The target is an RNA methyltransferase from Rotaria.

Target sequence: MQRGTGDKENFVLDNDVDLANIKTEYDTIIAFSVTKWVHLNFGDEGLKRFFKRLYRTLLPGGRLILEPQPWPSYRLKRRMTKDITDTYNRIELKPTDFVSYLLSTEVGFESCTTIATPSHMHKGFQRSMFLFIKSSNILEN

Starting antibody Fv, numbered sequentially along its heavy (H:) and light (L:) chains: VH: EVQLQESGPSLVKPSQTLSLTCSVTGDSSVGDYLSWIRKFPGNKLEYMGYIAYKDFTYYHPSLKSRISITRDTSKNQHYLQLSSVTTEDTATYYCANRYFNYWGEGTLVTVSA VL: DIVLTQSPATLSVTPGDSVSLSCRASQSIDRDLHWYQQKSHESPRLLIKYASKLESGIPSRFSGSGSGTDFTLSINSVETEDFGMYFCQQDFELPWTFGGGTKLEIK

Modelled complex:
């Protein structure tokens, strides 16, 4: 069972049919500092598919630990290419809305708890991390 | 039509808890994400926090130790509680939707001994 | 926190005048700046979103411009119903913050 490997794995899908084909595989997914890359490269729709794939891949009762980069950090990346800049300018799903989106009926996580970052690992207060729980009582229909 | 209406006591004594209700009528989806904002004497506006899907909350850091935002979806009501109030909490309190295009009428709460 | 500084604090005009209200941010907020009107005894009313997008139902004499740190709300030919307070607000970075307001009053 693969755990704690949420960096670099690309869960972005091309369409909704791909979402229906995902099998559940993990009790824990860790996604640190990857959401900005997905968001700038694939836009709102790509990020939404990424979040849905994370949810569908989790076993019932599974956990997602997410560390999104904040919206101000996107500004430094939007000038890398014309394509990235165009995507940045079209973004409507801002990082401050990610928690609400993941808890909404479009994705369906049951709960979200903010995790305190150990201060000895970082200089000052640099990141927020969130623990999402997938319901153990998932019914197929 | 969407309507938001704040209600609660207009006078609260220092050290007590300020408790307000925001009633949502019309499109119930407005109640899925609701913010509280207050306006102090002198026209200073302060964003206080929100409650979103599955009761996830955000609170302004300066209020985090004293504020609680909750809701009862069966009544389409949202609640603001602010504990240990002082005269500096005297303000008009508003609720508003996610996009701030629907606001309640506001309710003045005076904190006075 | 991002500070929004509005100027002038008060602007006295005659109906028919055209006016501009300034909002300056303490750091770049791109175009994440919104404008509200608040008349006496009323709640705030959204006028302009994302610096320049006119909200539905708002008269076309209102317009907004700017990006980065300097933003302007313009009213072409002020009408008597336009007198009141005007606030800018940013949603670039939490906590969301508001400017101190500009009072538009009759001369």

None of these binders has been made or assayed, so every structure and binding effect is a prediction.

Step 1 tries H:Y99W+L:L54S, in CDR-H3 and CDR-L2, where neither original residue keeps a contact with the target. The predicted effect is neutral, and the starting design remains the current lead. The replacements form no lasting contacts either, which probably explains why so little changes.

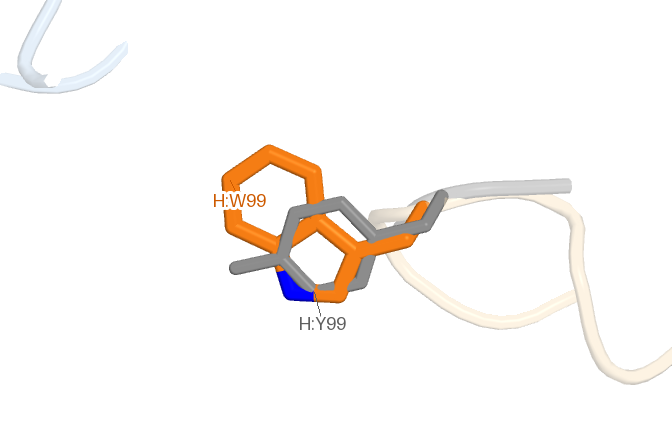
H:Y99W has its old side chain in gray and its new one in orange, with no target residue (blue in the close-ups) near enough to draw. Each close-up shows one of several predicted models, with close polar atoms joined by dashes; the description keeps to bonds found in a majority of the models.

Step 2 is H:Y53I+L:D30W+L:W96L. H:Y53 lies against target S100, L103 and S104, and L:W96 against target T96, while L:D30 forms salt bridges with target R75 and R78 and a hydrogen bond with Y88. The predicted effect is strongly negative. H:I53 keeps S100 and L103, L:L96 loses T96, and L:W30 merely rests on R75 and Y88. Removing an acid beside arginines is a plausible cost, though it is not tested alone.

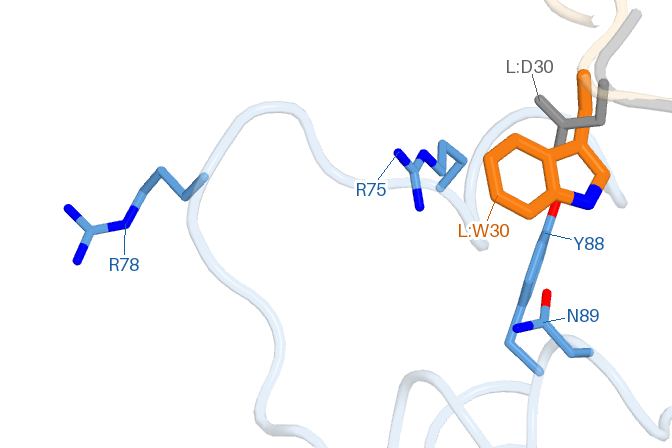
L:D30W is shown with target R75, R78, Y88 and N89.

Step 3 combines H:Y53K+H:K54I+L:L94V. H:Y53 and H:K54 both touch target L103, the lysine also hydrogen-bonds to the target backbone at L103 and F109, and L:L94 meets target T96. The mutations have a large negative predicted effect. The variant cannot be placed reliably, so its contacts are unknown, but an isoleucine side chain could not supply the lysine's hydrogen bonds.

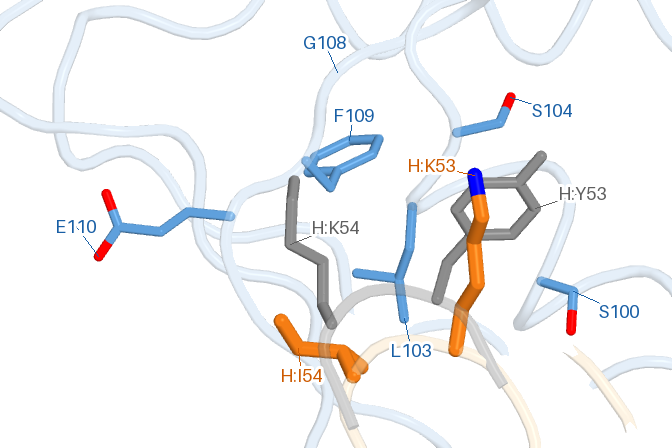
H:Y53K+H:K54I appears with target S100, L103, S104 and F109.

Step 4, H:R98I+L:S28R+L:D30S, changes the salt-bridge partner of target D97, H:R98, along with L:S28 and L:D30, which both engage target R75. Here the predicted effect is sharply negative, and no dependable binding geometry emerges. Charge may be responsible, since the mutations remove salt bridges and put an arginine near R75.

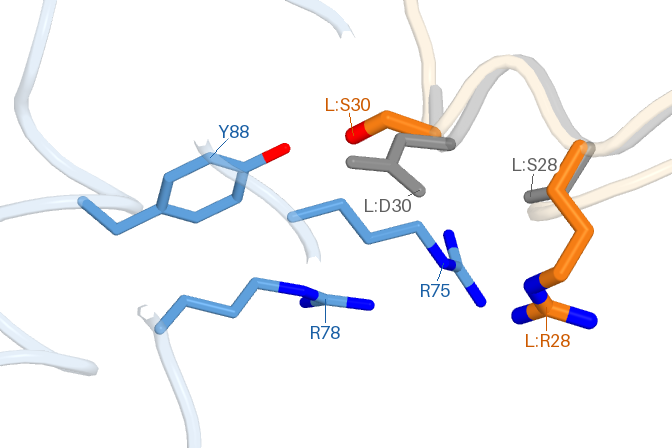
L:S28R+L:D30S is overlaid on the current lead's pose, beside target R75, R78 and Y88.

Step 5 introduces H:Y53R+L:D30E+L:F92S. H:Y53 sits by target L103, L:D30 pairs with target R75 and R78, and L:F92 in CDR-L3 covers target W71 and P72. A strongly negative predicted effect follows, with the antibody's placement left uncertain. Serine's inability to cover that nonpolar patch is one possible cause.

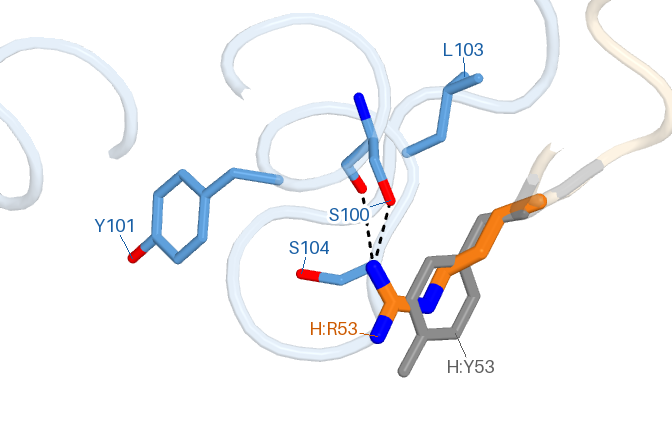
H:Y53R is drawn with target S100, Y101, L103 and S104.

Step 6 makes H:Y53A+H:F56Y in CDR-H2. H:Y53 contacts target S100, L103 and S104, and H:F56 lies across target V99, L103, C112 and F130. The predicted effect is positive, and this variant becomes the current lead. H:A53 still touches L103, and H:Y56 keeps V99 and L103. Elsewhere, H:A52 reaches S100 and L:R31 hydrogen-bonds to the backbone of target N89, while L:S28 loses its bond to R75. A smaller side chain may let the antibody settle differently against the helix, but neither mutation can be credited alone.

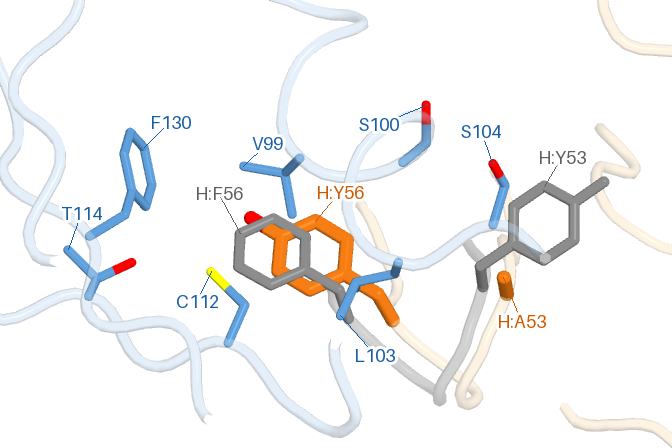
H:Y53A+H:F56Y is seen with target V99, S100, L103, C112 and F130.

Step 7 applies H:Y50K+L:R31P+L:D32K to this new lead. H:Y50 grazes target T96, L:R31 bonds to the target backbone at N89 and I91, and L:D32 hydrogen-bonds to target W71 and pairs with K94. The predicted effect is heavily negative, and the modelled complex is unreliable. Proline cannot donate the arginine's hydrogen bonds, and L:K32 would probably repel K94.

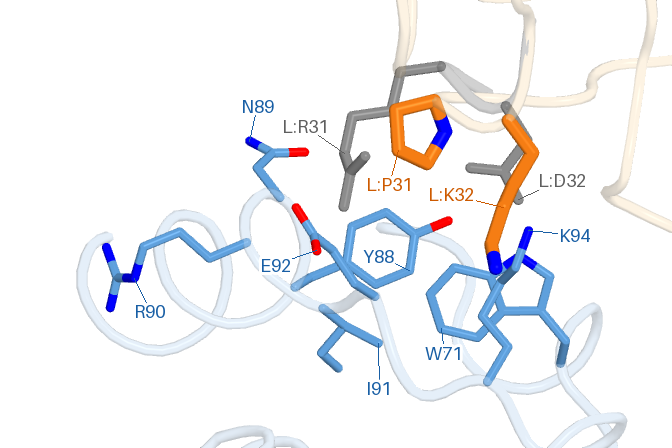
L:R31P+L:D32K is superimposed on the current lead's pose, with target W71, N89, I91 and K94.

Step 8 tests H:Y50R+L:Y50P+L:K53S. H:Y50 is at the edge of target T96, while in CDR-L2, L:Y50 leans on target E92 and L:K53 forms a salt bridge with it. The result is a large negative predicted effect. H:R50 gains a hydrogen bond to the T96 backbone, but both light-chain replacements lose E92, and L:D91 loses its backbone hydrogen bond with target K94. These losses seem to outweigh the gain.

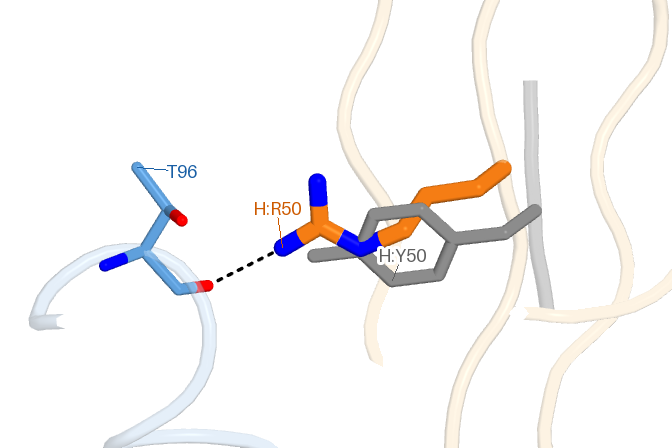
H:Y50R is shown beside target T96.

Step 9 is H:K54L+L:F92L+L:E93D. H:K54 bonds to the target backbone at L103 and F109, L:F92 covers target W71, P72 and R75, and L:E93 just brushes P72. The predicted effect proves strongly negative, with no trustworthy pose to inspect. Leucine offers neither the lysine's amino group nor the phenylalanine's flat ring, and either loss could matter.

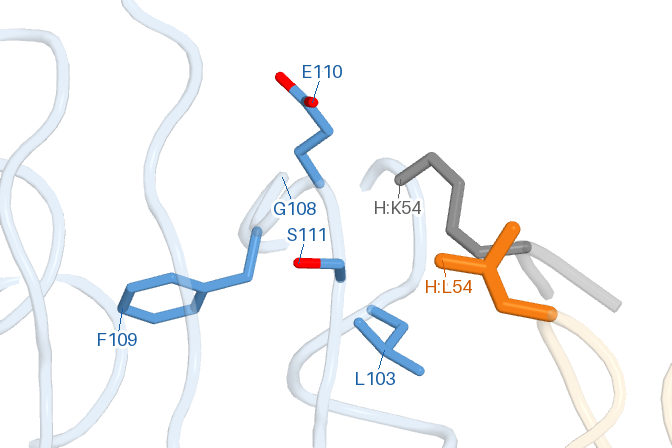
H:K54L appears with target L103, G108, F109 and E110.

Step 10, H:K54M+L:R31T+L:F92Y, replaces H:K54 and L:R31, both bonded to target backbone, and adds a hydroxyl to the ring over target W71 and P72. Its predicted effect is severely negative. The contacts cannot be read with confidence, but methionine lacks a side-chain hydrogen-bond donor and threonine is probably too short to stand in for arginine.

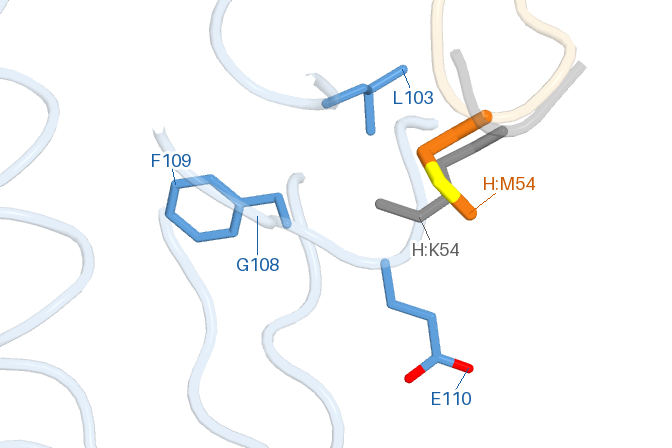
H:K54M is laid over the current lead's pose, near target L103, F109 and E110.

Step 11 brings L:E55I+L:W96F, at positions with no persistent target contact in the current lead. The predicted effect is negative. Neither new residue engages the target, and the backbone hydrogen bond between L:D91 and target K94 disappears. The contacts offer no clear explanation.

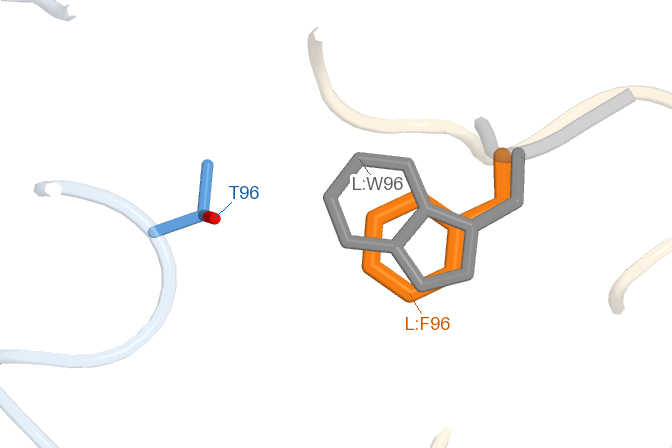
L:W96F is drawn with target T96.

Step 12 tries H:A53P+H:K54R+H:N101D. H:A53 touches target L103, H:K54 bonds to the backbone there and at F109, and H:N101 has no regular target partner. Together they have a negative predicted effect. H:P53 reaches target S100, L103 and S104, while H:R54 lies along target L103 and E110 without the hydrogen bonds. Light-chain packing on target Y88 and E92 is also lost. Positive charge alone may be insufficient at H:54, where lysine's shape could suit the backbone better.

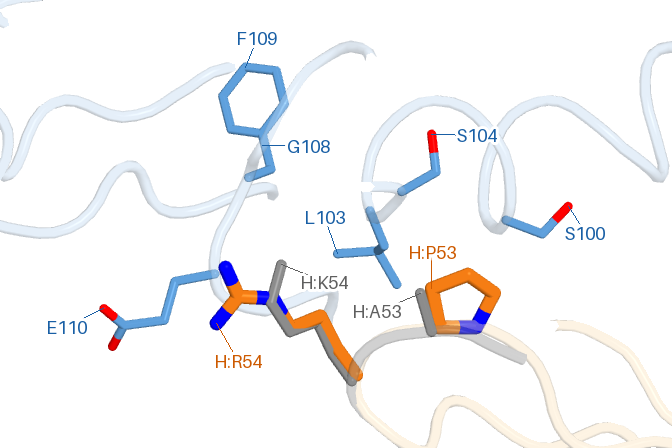
H:A53P+H:K54R is shown with target S100, L103, S104, F109 and E110.

Step 13 combines H:K54W+H:Y56V+L:R31F. H:Y56 rests on target V99 and L103, H:K54 bonds to the target backbone at L103 and F109, and L:R31 does so at N89 and I91. The predicted effect is negative by a wide margin, and no convincing complex forms. The aromatic replacements probably cannot reproduce those bonds, and valine would cover less surface than tyrosine.

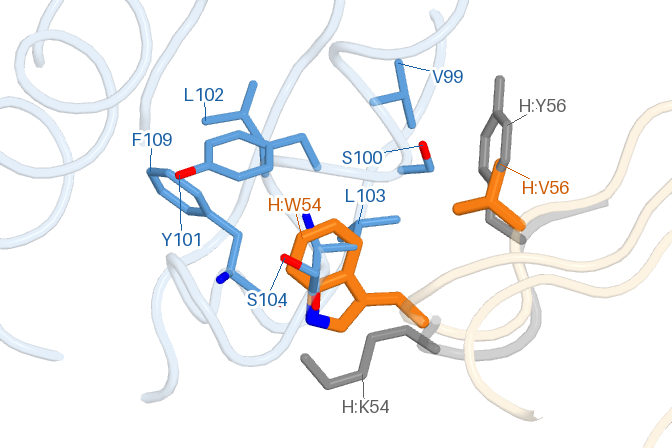
H:K54W+H:Y56V is placed on the current lead's pose, with target V99, L103 and F109.

Step 14 makes H:Y33M+L:D30E. H:Y33 in CDR-H1 presses on target S100, and L:D30 touches and hydrogen-bonds to target Y88. A large negative effect is predicted. H:M33 only skims S100, L:E30 trades Y88 for a salt bridge with target R75, and L:Y50 picks up target K94. The acid's length may matter as well as its charge, although the missing ring could equally be responsible.

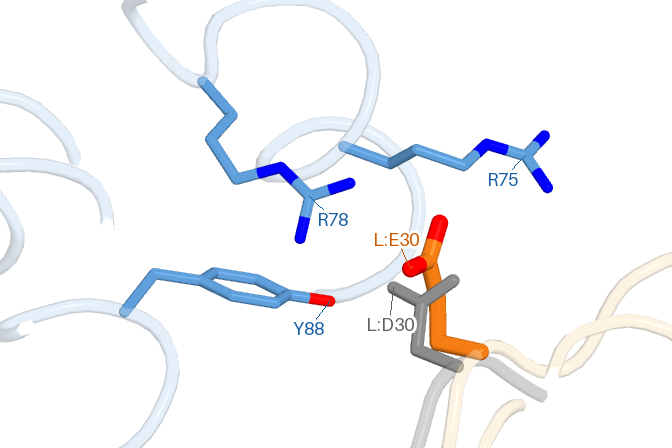
L:D30E appears with target R75, R78 and Y88.

Step 15 introduces L:R31Y+L:D91A+L:E93F. L:R31 bonds to target N89 and I91, L:D91 holds target K94 through a salt bridge and a backbone hydrogen bond, and L:E93 grazes target P72. The predicted effect is strongly negative. L:F93 settles on P72, but L:Y31 hardly reaches N89 and L:A91 releases K94. The antibody shifts, losing packing at target S100, Y88 and E92, which suggests that the polar contacts help set its orientation.

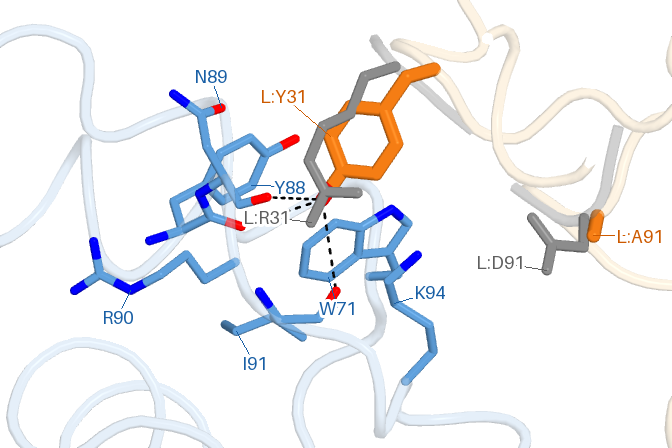
L:R31Y+L:D91A is seen with target W71, Y88, N89, I91 and K94.

Step 16 tests H:Y99W+L:S52T+L:W96F, where none of the old residues stays in contact with the target. A positive effect is predicted, and the variant becomes the current lead. H:W99 lightly touches target E92 and D97, while L:T52 and L:F96 make no lasting contact. H:D32 now meets target S104 and hydrogen-bonds to T105, although L:D91 loses its backbone bond with K94. The benefit may therefore be indirect. H:Y99W appeared earlier in a neutral step and L:W96F in a negative one, and no single mutation can take the credit.

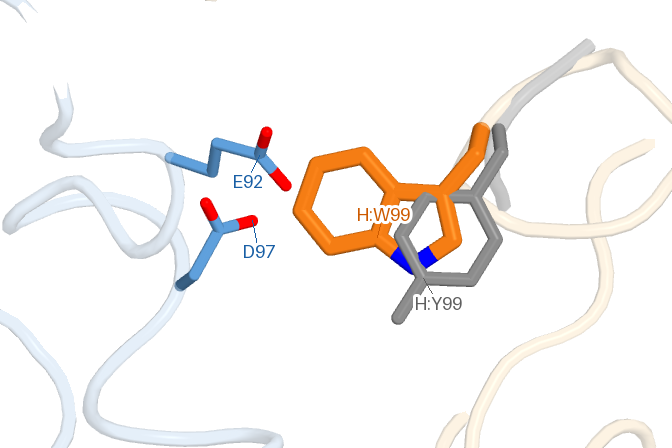
H:Y99W is shown with target E92 and D97.

This lead is the best design overall. It carries H:Y53A+H:F56Y+H:Y99W+L:S52T+L:W96F, whose combined predicted effect relative to the start is strongly positive.

Final design: VH: EVQLQESGPSLVKPSQTLSLTCSVTGDSSVGDYLSWIRKFPGNKLEYMGYIAAKDYTYYHPSLKSRISITRDTSKNQHYLQLSSVTTEDTATYYCANRWFNYWGEGTLVTVSA VL: DIVLTQSPATLSVTPGDSVSLSCRASQSIDRDLHWYQQKSHESPRLLIKYATKLESGIPSRFSGSGSGTDFTLSINSVETEDFGMYFCQQDFELPFTFGGGTKLEIK

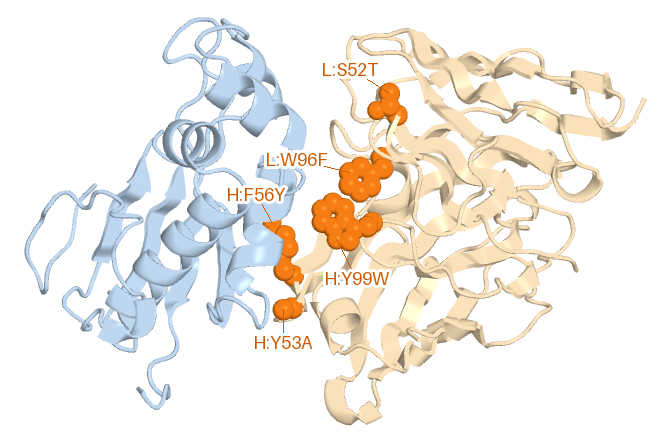
The final complex has the target in pale blue, the binder in pale orange, and side chains that differ from the start as orange spheres.

On the heavy chain, the predictions favor lysine at H:54 for the target backbone at L103 and F109, flanked by a small residue at H:53 and an aromatic ring at H:56 over target V99 and L103. They also favor keeping H:Y33 against target S100, H:D32 at target T105, and the positive H:R98 opposite target D97.

On the light chain, they favor a short acid at L:30 for target R75 and Y88, arginine at L:31 for the target backbone at N89 and I91, and acids at L:32 and L:91 around target K94. Aromatic rings suit L:50, against target E92, and L:92, over target W71 and P72.

The predictions discourage trading these polar contacts for hydrophobic bulk, adding positive charge beside target R75 or K94, and assuming that a swap of like charges is harmless. Because every step changes several residues, each of these preferences is an inference from combinations.